# Nanobody variants against a bacterial HEPN domain protein

A phenylalanine on a helix marked the site on the target, a bacterial HEPN domain-containing protein. Lysines, arginines and a serine-bearing loop shared the surface.

Target sequence: MPANLLIVKAKRFIQSANVLEKDGDYDSAASRLYYAMFFIAQVLLDTKSIAYSSHKAVISGFGQHFVKTGEFDPRFHRALISGFGRRQLGDYAVESGLQRSDIEAMRKDVEAFLASAQEWVKQAS

Starting nanobody (VHH): QWQLVESGGGLVQAGGSLRLSCTASGFTISDFFNGWYRQTAGNEREWVAWIVDEDFAGYADSVKGRFTISRDNAKNTVYLQMNSLKPEDTAVYYCAAYDDDSENGDDTIYWGQGTPVTVSS

A model of the two together, with the target as the first chain:
């Protein structure tokens, strides 16, 4: 998927998370915010000509190519890892006990990540 | 045969510490993301920690600052150091190894059999 379309999709997922948060569905809101970060990480990797589609490769690739280099704040990698860990996996439901304040904190990280990534993409083009 | 074997669980007083170990046999643990989950009676499994590589780890808010995940690749072992334990930490702790099936996009998670931890007040 072209990088511009991934940014649009990330923004749509953030909007979806806001709706789900207002409905009190914090697990679904957190999932949407995780996927928004996943798409943002894919955009960043694309600026270095790296295309990954798996969770493992994208999460590891962002750390290796953008965080270890000092180009992006480690807080965004921690947010991505935390969001990944909260996902429902296979036959096991994973319940986070998330509250609205947790979603608000996560959204702030995701919005800052998006802003940093958009600035990066402007400079790379 | 792929196996994840947890050890180090037990009974401990509140404020105490335990170190859980998870040793992989039949595969190289660093080829996977590794983590810990826990399950209290009557509840679903709750994420505790992930280690992505030697430099990057994440924690649930309820354990942040008290628990530390680490990995020793030479020993094929993942650790969970649990400090300042609370009765709320009482659970069965499961080691996990995560793999993506990029061909289908399916996630696969391999679990250990669990190690019980009881924290008494």
């Amino acid at each position: 998927m072209p990088a511009n379309l991934l940014i649009v999709k990330a923004k749509r997922f953030i909007q979806s998370a806001n709706v789900l948060e207002k409905d009190g569905d914090y697990d679904s809101a957190a999932s949407r915010l995780y996927y928004a970060m996943f798409f943002i990480a894919q955009v960043l990797l694309d600026t270095k000509s790296i295309a990954y589609s798996s969770h493992k490769a994208v999460i590891s690739g962002f750390g290796q190519h953008f965080v270890k280099t000092g180009e992006f704040d480690p807080r965004f990698h921690r947010a991505l890892i935390s969001g990944f860990g909260r996902r429902q996996l296979g036959d096991y439901a994973v319940e986070s006990g998330l509250q609205r304040s947790d979603i608000e904190a996560m959204r702030k990280d995701v919005e800052a990540f998006l802003a940093s990534a958009q600035e990066w993409v402007k400079q790379a083009s | 045969q792929w196996q994840l074997v947890e050890s180090g669980g037990g009974l401990v007083q509140a404020g105490g510490s335990l170190r859980l170990s998870c040793t992989a046999s039949g595969f190289t643990i660093s080829d996977f993301f590794n983590g810990w989950y826990r399950q209290t009676a009557g509840n679903e499994r709750e994420w505790v920690a992930w280690i992505v590589d030697e430099d990057f780890a994440g924690y649930a808010d309820s354990v942040k600052g008290r628990f530390t995940i680490s990995r020793d690749n030479a020993k094929n072992t993942v650790y969970l150091q649990m400090n300042s334990l609370k009765p709320e930490d009482t659970a069965v702790y499961y080691c996990a190894a995560y793999d993506d099936d990029s061909e289908n996009g399916d996630d696969t998670i391999y679990w250990g059999q669990g190690t019980p931890v009881t924290v008494s007040s």

All structures and binding outcomes here were computed, and none was measured. Each round changed the parent, meaning the best design so far. Numbering runs sequentially along each chain and follows no antibody scheme.

## Round 1: D53N

The binder was altered by D53N in CDR2, whose contacts were unknown because the starting design could not be placed reliably. Its predicted grip loosened. The variant was also unplaced, so no contact explained the loss.

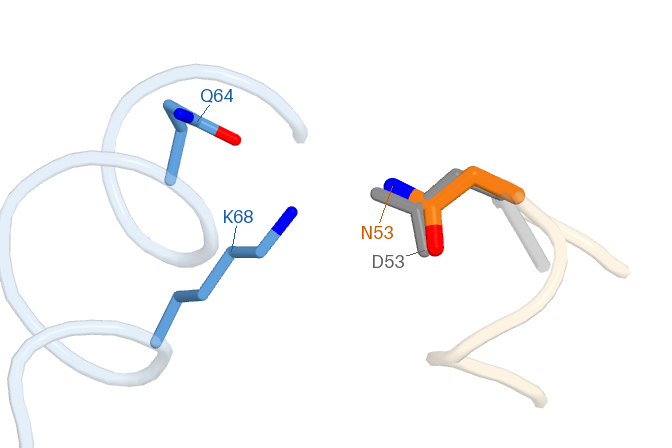
D53N near target Q64 and K68, with the old side chain gray, the new one orange and target residues blue. Here and below, any dashes link polar atoms that lie close in one sampled model; some don't hold up in repeat predictions, and the text doesn't count them.

## Round 2: F56R

F56R put a charge in place of a CDR2 ring with no known partners. According to the model, binding decreased. No trustworthy pose emerged to show why.

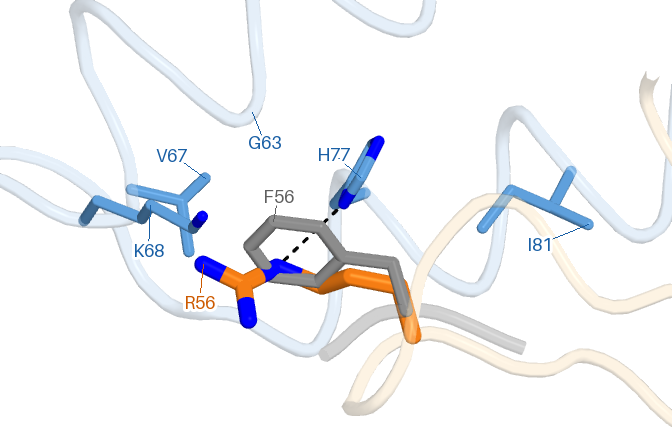
F56R near target G63, V67, K68, H77 and I81.

## Round 3: F33Q, D53R and D107Y

Tried F33Q, D53R and D107Y, one in each CDR of the unplaced parent; modelled binding dropped. The pose stayed uncertain, and no change could be blamed individually.

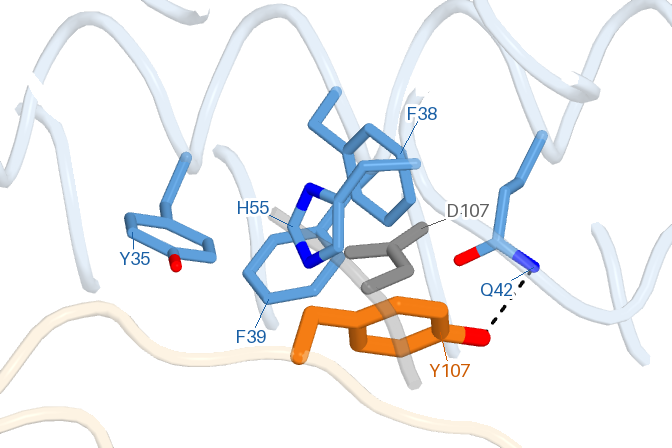
D107Y near target Y35, F38, F39, Q42 and H55, with the old binder laid onto the new pose.

## Round 4: D107E

D107E lengthened a CDR3 acid whose contacts were unknown. Benchmarked against the parent, the variant ranked far higher for predicted binding and replaced it. A well-defined pose appeared, with a salt bridge from binder E107 to target R87. The extra methylene probably brought the carboxylate within reach of the arginine.

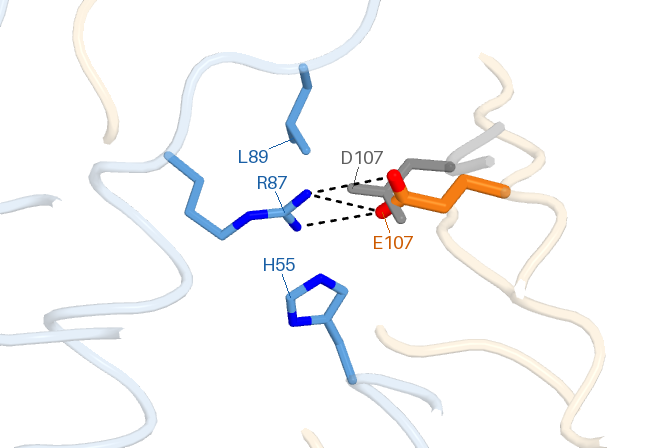
D107E near target H55, R87 and L89.

## Round 5: D31S, W50I and Y98R

The binder was altered by D31S, W50I and Y98R. The backbone of its D31 had hydrogen-bonded to target K56, W50 had rested on target F84 and G85, and Y98 on F84. Its predicted grip loosened.

The pose shifted. Binder S31 had no lasting partner, while I50 kept the packing. Binder R98 lay against target F84 and bonded to the F84 and G85 backbone, but sat near R87. Charge repulsion there was one possible cause among several.

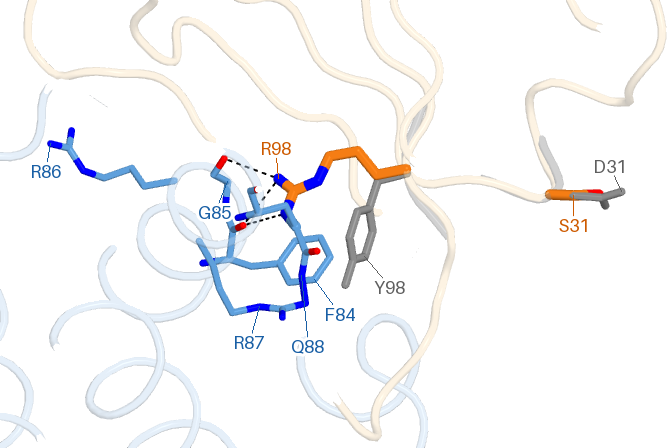
Y98R and D31S with target F84 through Q88, the old binder laid onto the new pose.

## Round 6: S102E

S102E replaced a CDR3 serine that only grazed target S53 and S54. According to the model, binding increased, and the change was kept. Binder E102 lay against target Y52 and hydrogen-bonded to the side chains and backbone of S53 and S54, while its own backbone bonded to S53. A longer side chain carrying acceptors seemed to suit this loop's hydroxyl and amide donors.

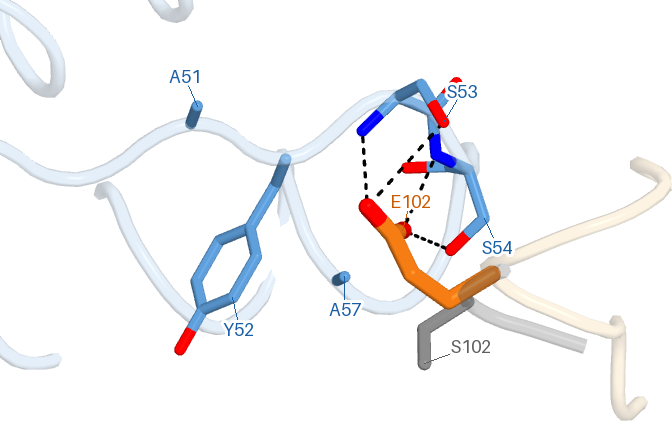
S102E near target Y52, S53 and S54.

## Round 7: D53E, E102G and E107D

Tried D53E, E102G and E107D, where the old residues had engaged target K68, the Y52–S54 loop and R87, respectively. Modelled binding dropped sharply, and the pose became unreliable. Removing one glutamate and shortening another plausibly broke their contacts, though the changes were not separated.

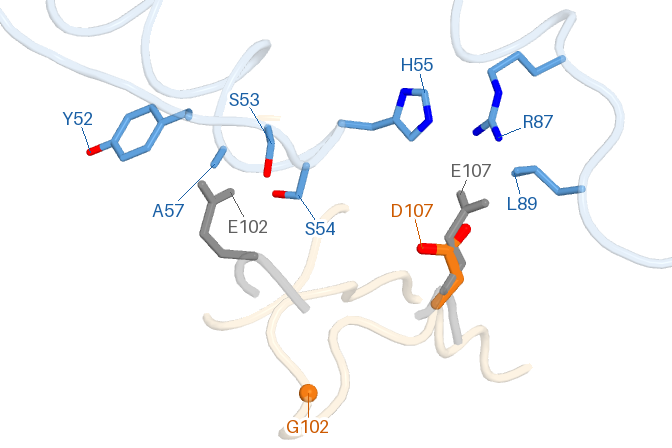
E102G and E107D near target Y52, S53, S54 and R87, with the variant laid onto the parent's pose.

## Round 8: D100R

D100R reversed the charge of a CDR3 residue that had nestled against target S54 and K56, hydrogen-bonding to S54 and the H55 and K56 backbone. The variant ranked below the parent for predicted binding.

Binder R100 touched only target H55, and the salt bridges from binder D99 to target K56 and binder D53 to target K68 disappeared. Arginine's side chain cannot accept hydrogen bonds from backbone amides, which likely mattered here.

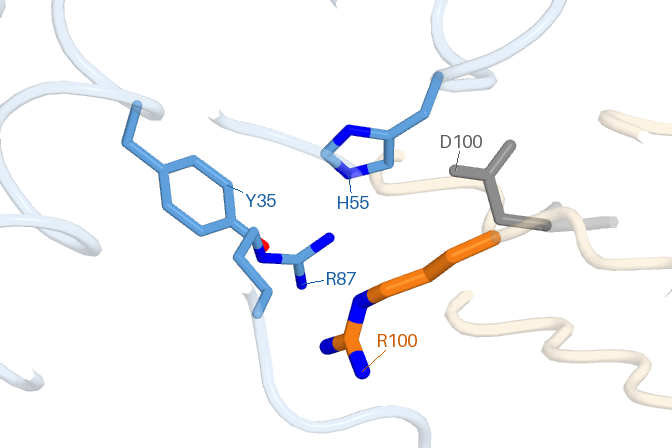
D100R near target Y35, H55 and R87, with the old binder laid onto the new pose.

## Round 9: F33L, Y98F and E107N

The binder was altered by F33L, Y98F and E107N. Its F33 had pressed against target K56, I59 and F84, Y98 against target F84 and L89, and E107 had paired with target R87. The predicted grip loosened greatly, leaving no dependable pose. The lost charge, ring or hydroxyl could each have contributed.

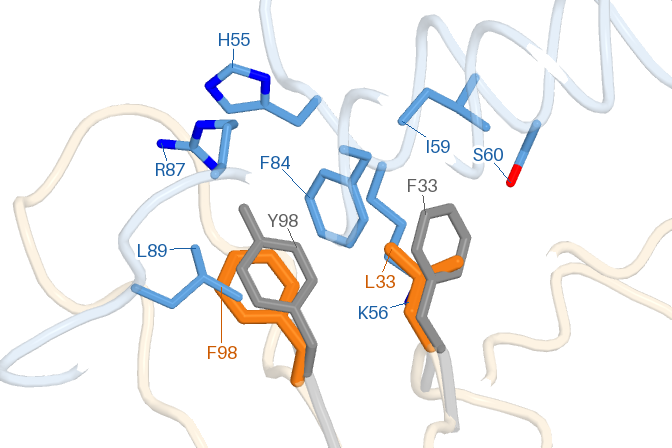
Y98F and F33L near target K56, I59, F84 and L89, with the variant laid onto the parent's pose.

## Round 10: Y98M

Y98M removed the CDR3 ring that lay on target F84 and L89. According to the model, binding decreased steeply, and the binder could no longer be placed with confidence. Flexible methionine was presumably a poor substitute for a flat, rigid surface.

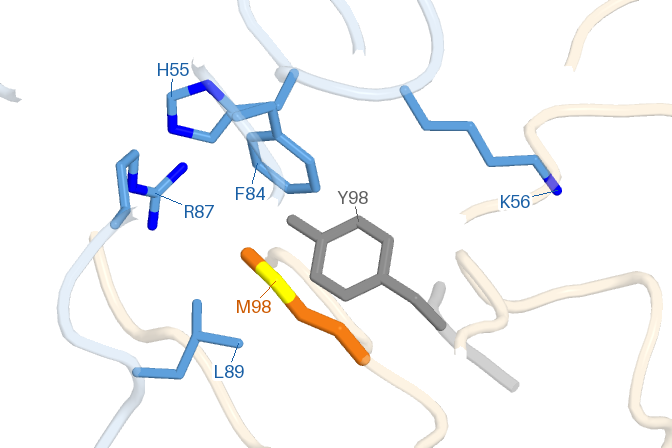
Y98M near target H55, F84 and L89.

## Round 11: I109N

Tried I109N in CDR3, where isoleucine had leaned on target L89; modelled binding rose, and the variant became the parent. Binder N109 hydrogen-bonded to target Q88. Binder Y37 gained a bond to the target G85 backbone, while binder R45 and Y98 settled on target L89 and Q88, respectively. Pairing amide with amide may have helped the surrounding face seat better.

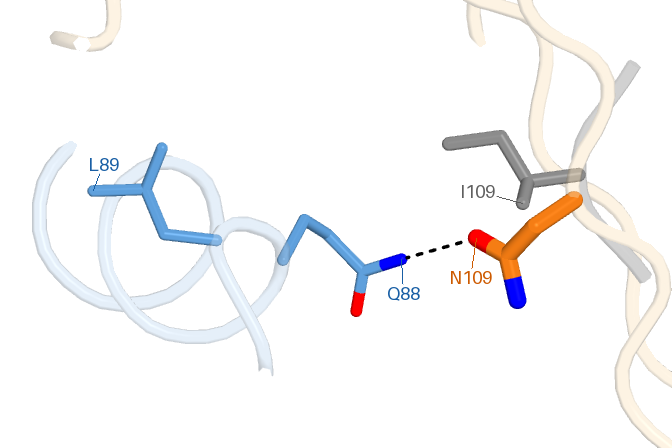
I109N near target Q88 and L89.

## Round 12: F56D, G58W and D99K

F56D, G58W and D99K came together. Binder F56 had covered target G63, V67, K68 and H77, G58 had brushed target I81, and D99 had formed a salt bridge with target K56. The variant ranked far below the parent for predicted binding.

Binder D56 found no stable contact, and K99 met target K56 without a salt bridge. These losses may have outweighed the new packing of binder W58 on target P74, H77, R78 and I81, although its bulk could also have hurt.

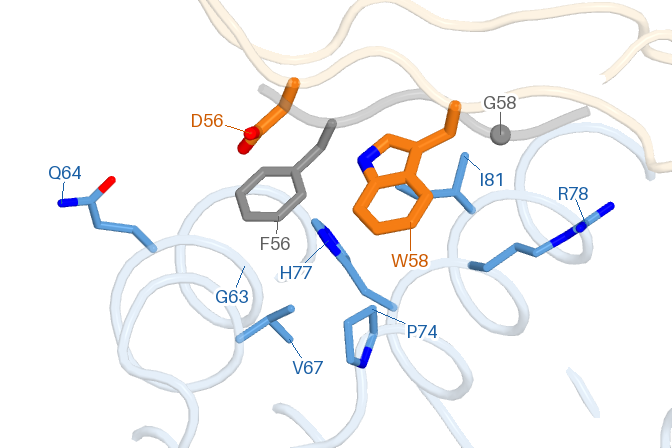
F56D and G58W near target V67, P74, H77, R78 and I81.

## Round 13: Y98V

The binder was altered by Y98V, at a tyrosine that by then contacted target H55, F84 and Q88. Its predicted grip loosened greatly. Valine kept target F84 and Q88 but missed H55, and binder D31 and D99 lost their bonds to target K56. It was probably too short to span both helices.

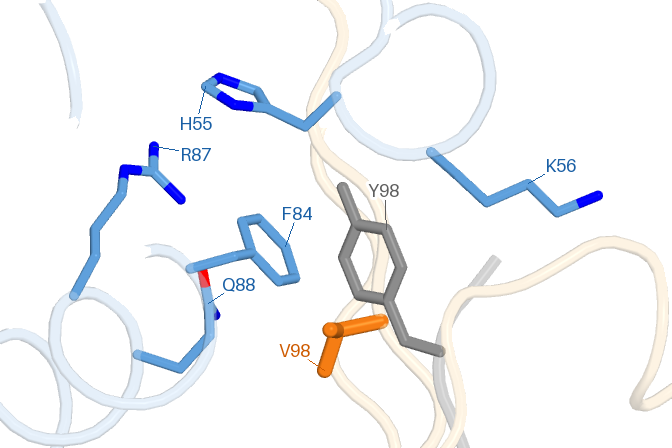
Y98V near target H55, K56, F84 and Q88.

## Round 14: E102S

E102S reverted the glutamate that engaged target Y52, S53 and S54. According to the model, binding decreased sharply. Serine again only skimmed S53 and S54, supporting the inference that this loop favored glutamate's reach and acceptors.

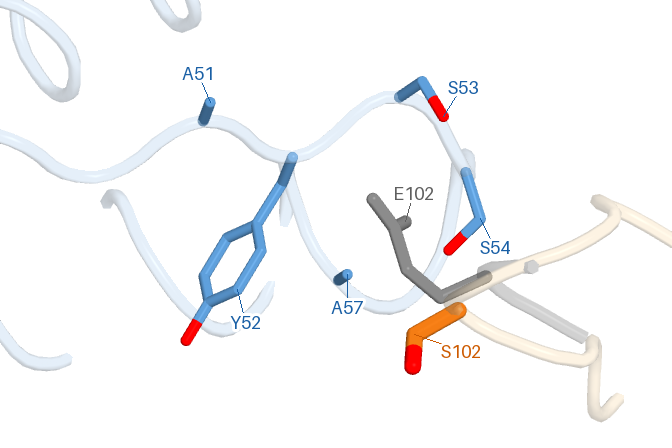
E102S near target Y52, S53 and S54.

## Round 15: F56G, D100Y and N109T

Tried F56G, D100Y and N109T, where the old residues had held the target's G63, V67, K68 and H77 patch, its S54–K56 stretch and its Q88, respectively. Modelled binding dropped steeply.

In a shifted pose, binder G56 scarcely reached target H77 and I81, Y100 met only target H55, and T109 had no consistent partner. The loss could not be assigned to any one change.

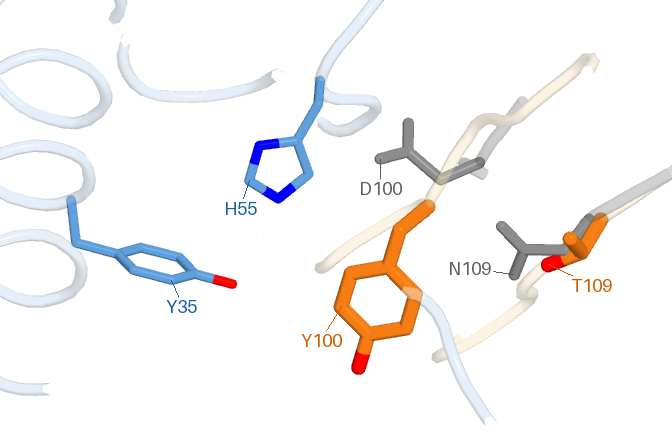
D100Y and N109T with target Y35 and H55, the old binder laid onto the new pose.

## Round 16: N109Y

N109Y replaced the amide bonded to target Q88. Against the parent, the variant ranked lower for predicted binding. Tyrosine only grazed target F84 and R87, and the contacts that binder Y37, R45 and Y98 had gained in round 11 vanished. The ring apparently could not reproduce asparagine's short polar link.

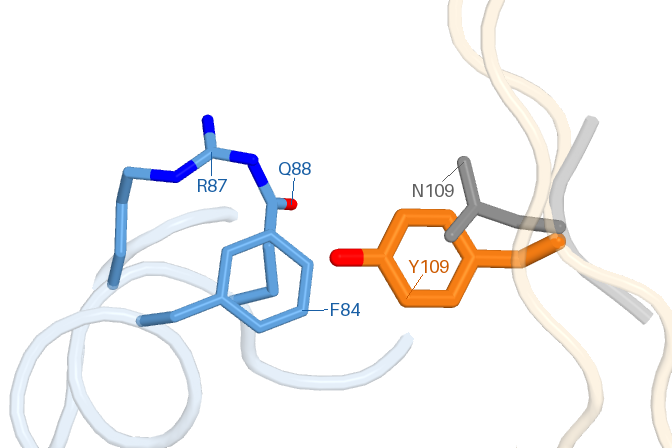
N109Y near target F84, R87 and Q88.

## Round 17: D53E

The binder was altered by D53E, at an aspartate paired with target K68. Its predicted grip stayed about as it was, and the parent was retained. Binder E53 lightly touched target S60, and both it and binder D55 lacked the earlier K68 salt bridges. Those bridges therefore seemed to contribute little.

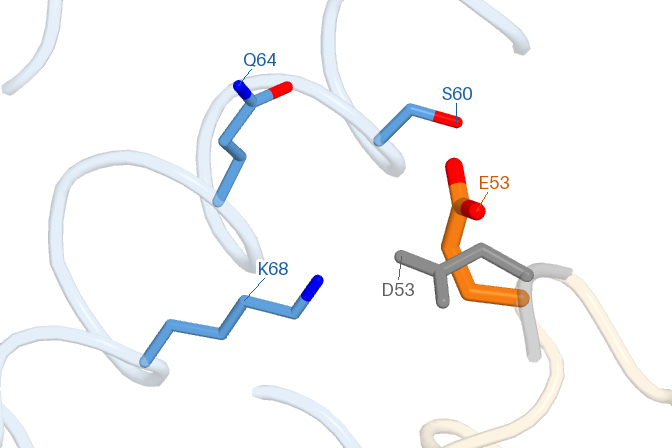
D53E near target S60, Q64 and K68.

## Round 18: N34L, D55E and G58A

N34L, D55E and G58A were combined. Binder N34, in CDR1, had no regular target partner, D55 had packed and paired with target K68, and G58 had brushed target I81. According to the model, binding increased, and all three were kept.

Binder L34 stayed off the interface, E55 preserved the hold on target K68, and A58 packed against target R78 and I81. Binder D53 gained a hydrogen bond to target S60, while F56 left target V67. The added methyl may have filled a small gap, but no variant isolated it.

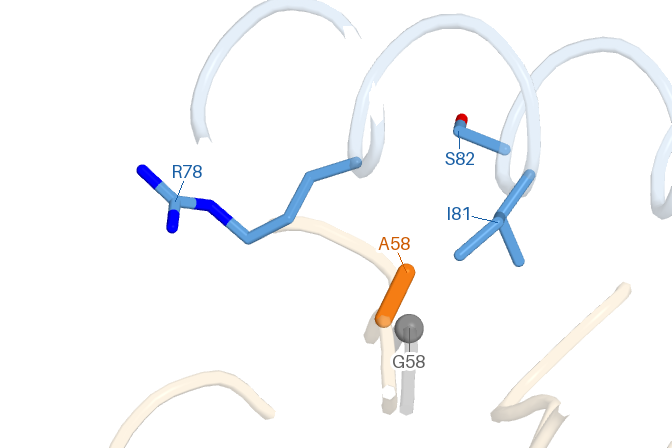
G58A near target R78, I81 and S82.

## The resulting design

The round 18 variant was best overall and ranked far above the start for predicted binding. It carried N34L, D55E, G58A, S102E, D107E and I109N.

Final sequence: QWQLVESGGGLVQAGGSLRLSCTASGFTISDFFLGWYRQTAGNEREWVAWIVDEEFAAYADSVKGRFTISRDNAKNTVYLQMNSLKPEDTAVYYCAAYDDDEENGDETNYWGQGTPVTVSS

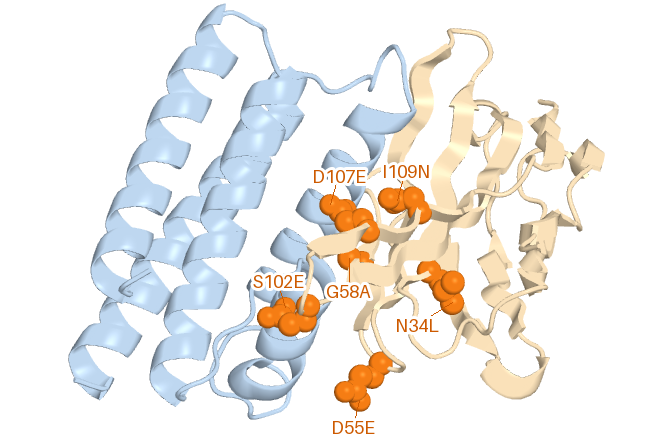
The final complex, with the target pale blue, the binder pale orange and side chains that differ from the start as orange spheres.

## What this target wants from a binder

The predictions favored an acidic CDR3 with the right reach: E107 for target R87, E102 for the target's Y52–S54 loop, and D100 for target S54 and the adjoining backbone. Binder D99 paired with target K56, though it was never changed alone. They also favored tyrosine at binder 98, spanning target H55, F84 and Q88, and a small amide at binder 109 facing Q88.

Binder F33, W50, V52 and A58 supplied nonpolar cover around target I59, I81 and F84, and binder F56 set a ring against target G63, K68 and H77. Framework residues Y37, R45, W47 and W111 extended the binder's contact surface.

The predictions argued against shortening the glutamates at binder 102 and 107, removing the ring at 98, placing arginine at 56 or 100, or putting tyrosine at 109. Binder 53 tolerated either acid, whereas asparagine fared worse in the starting design.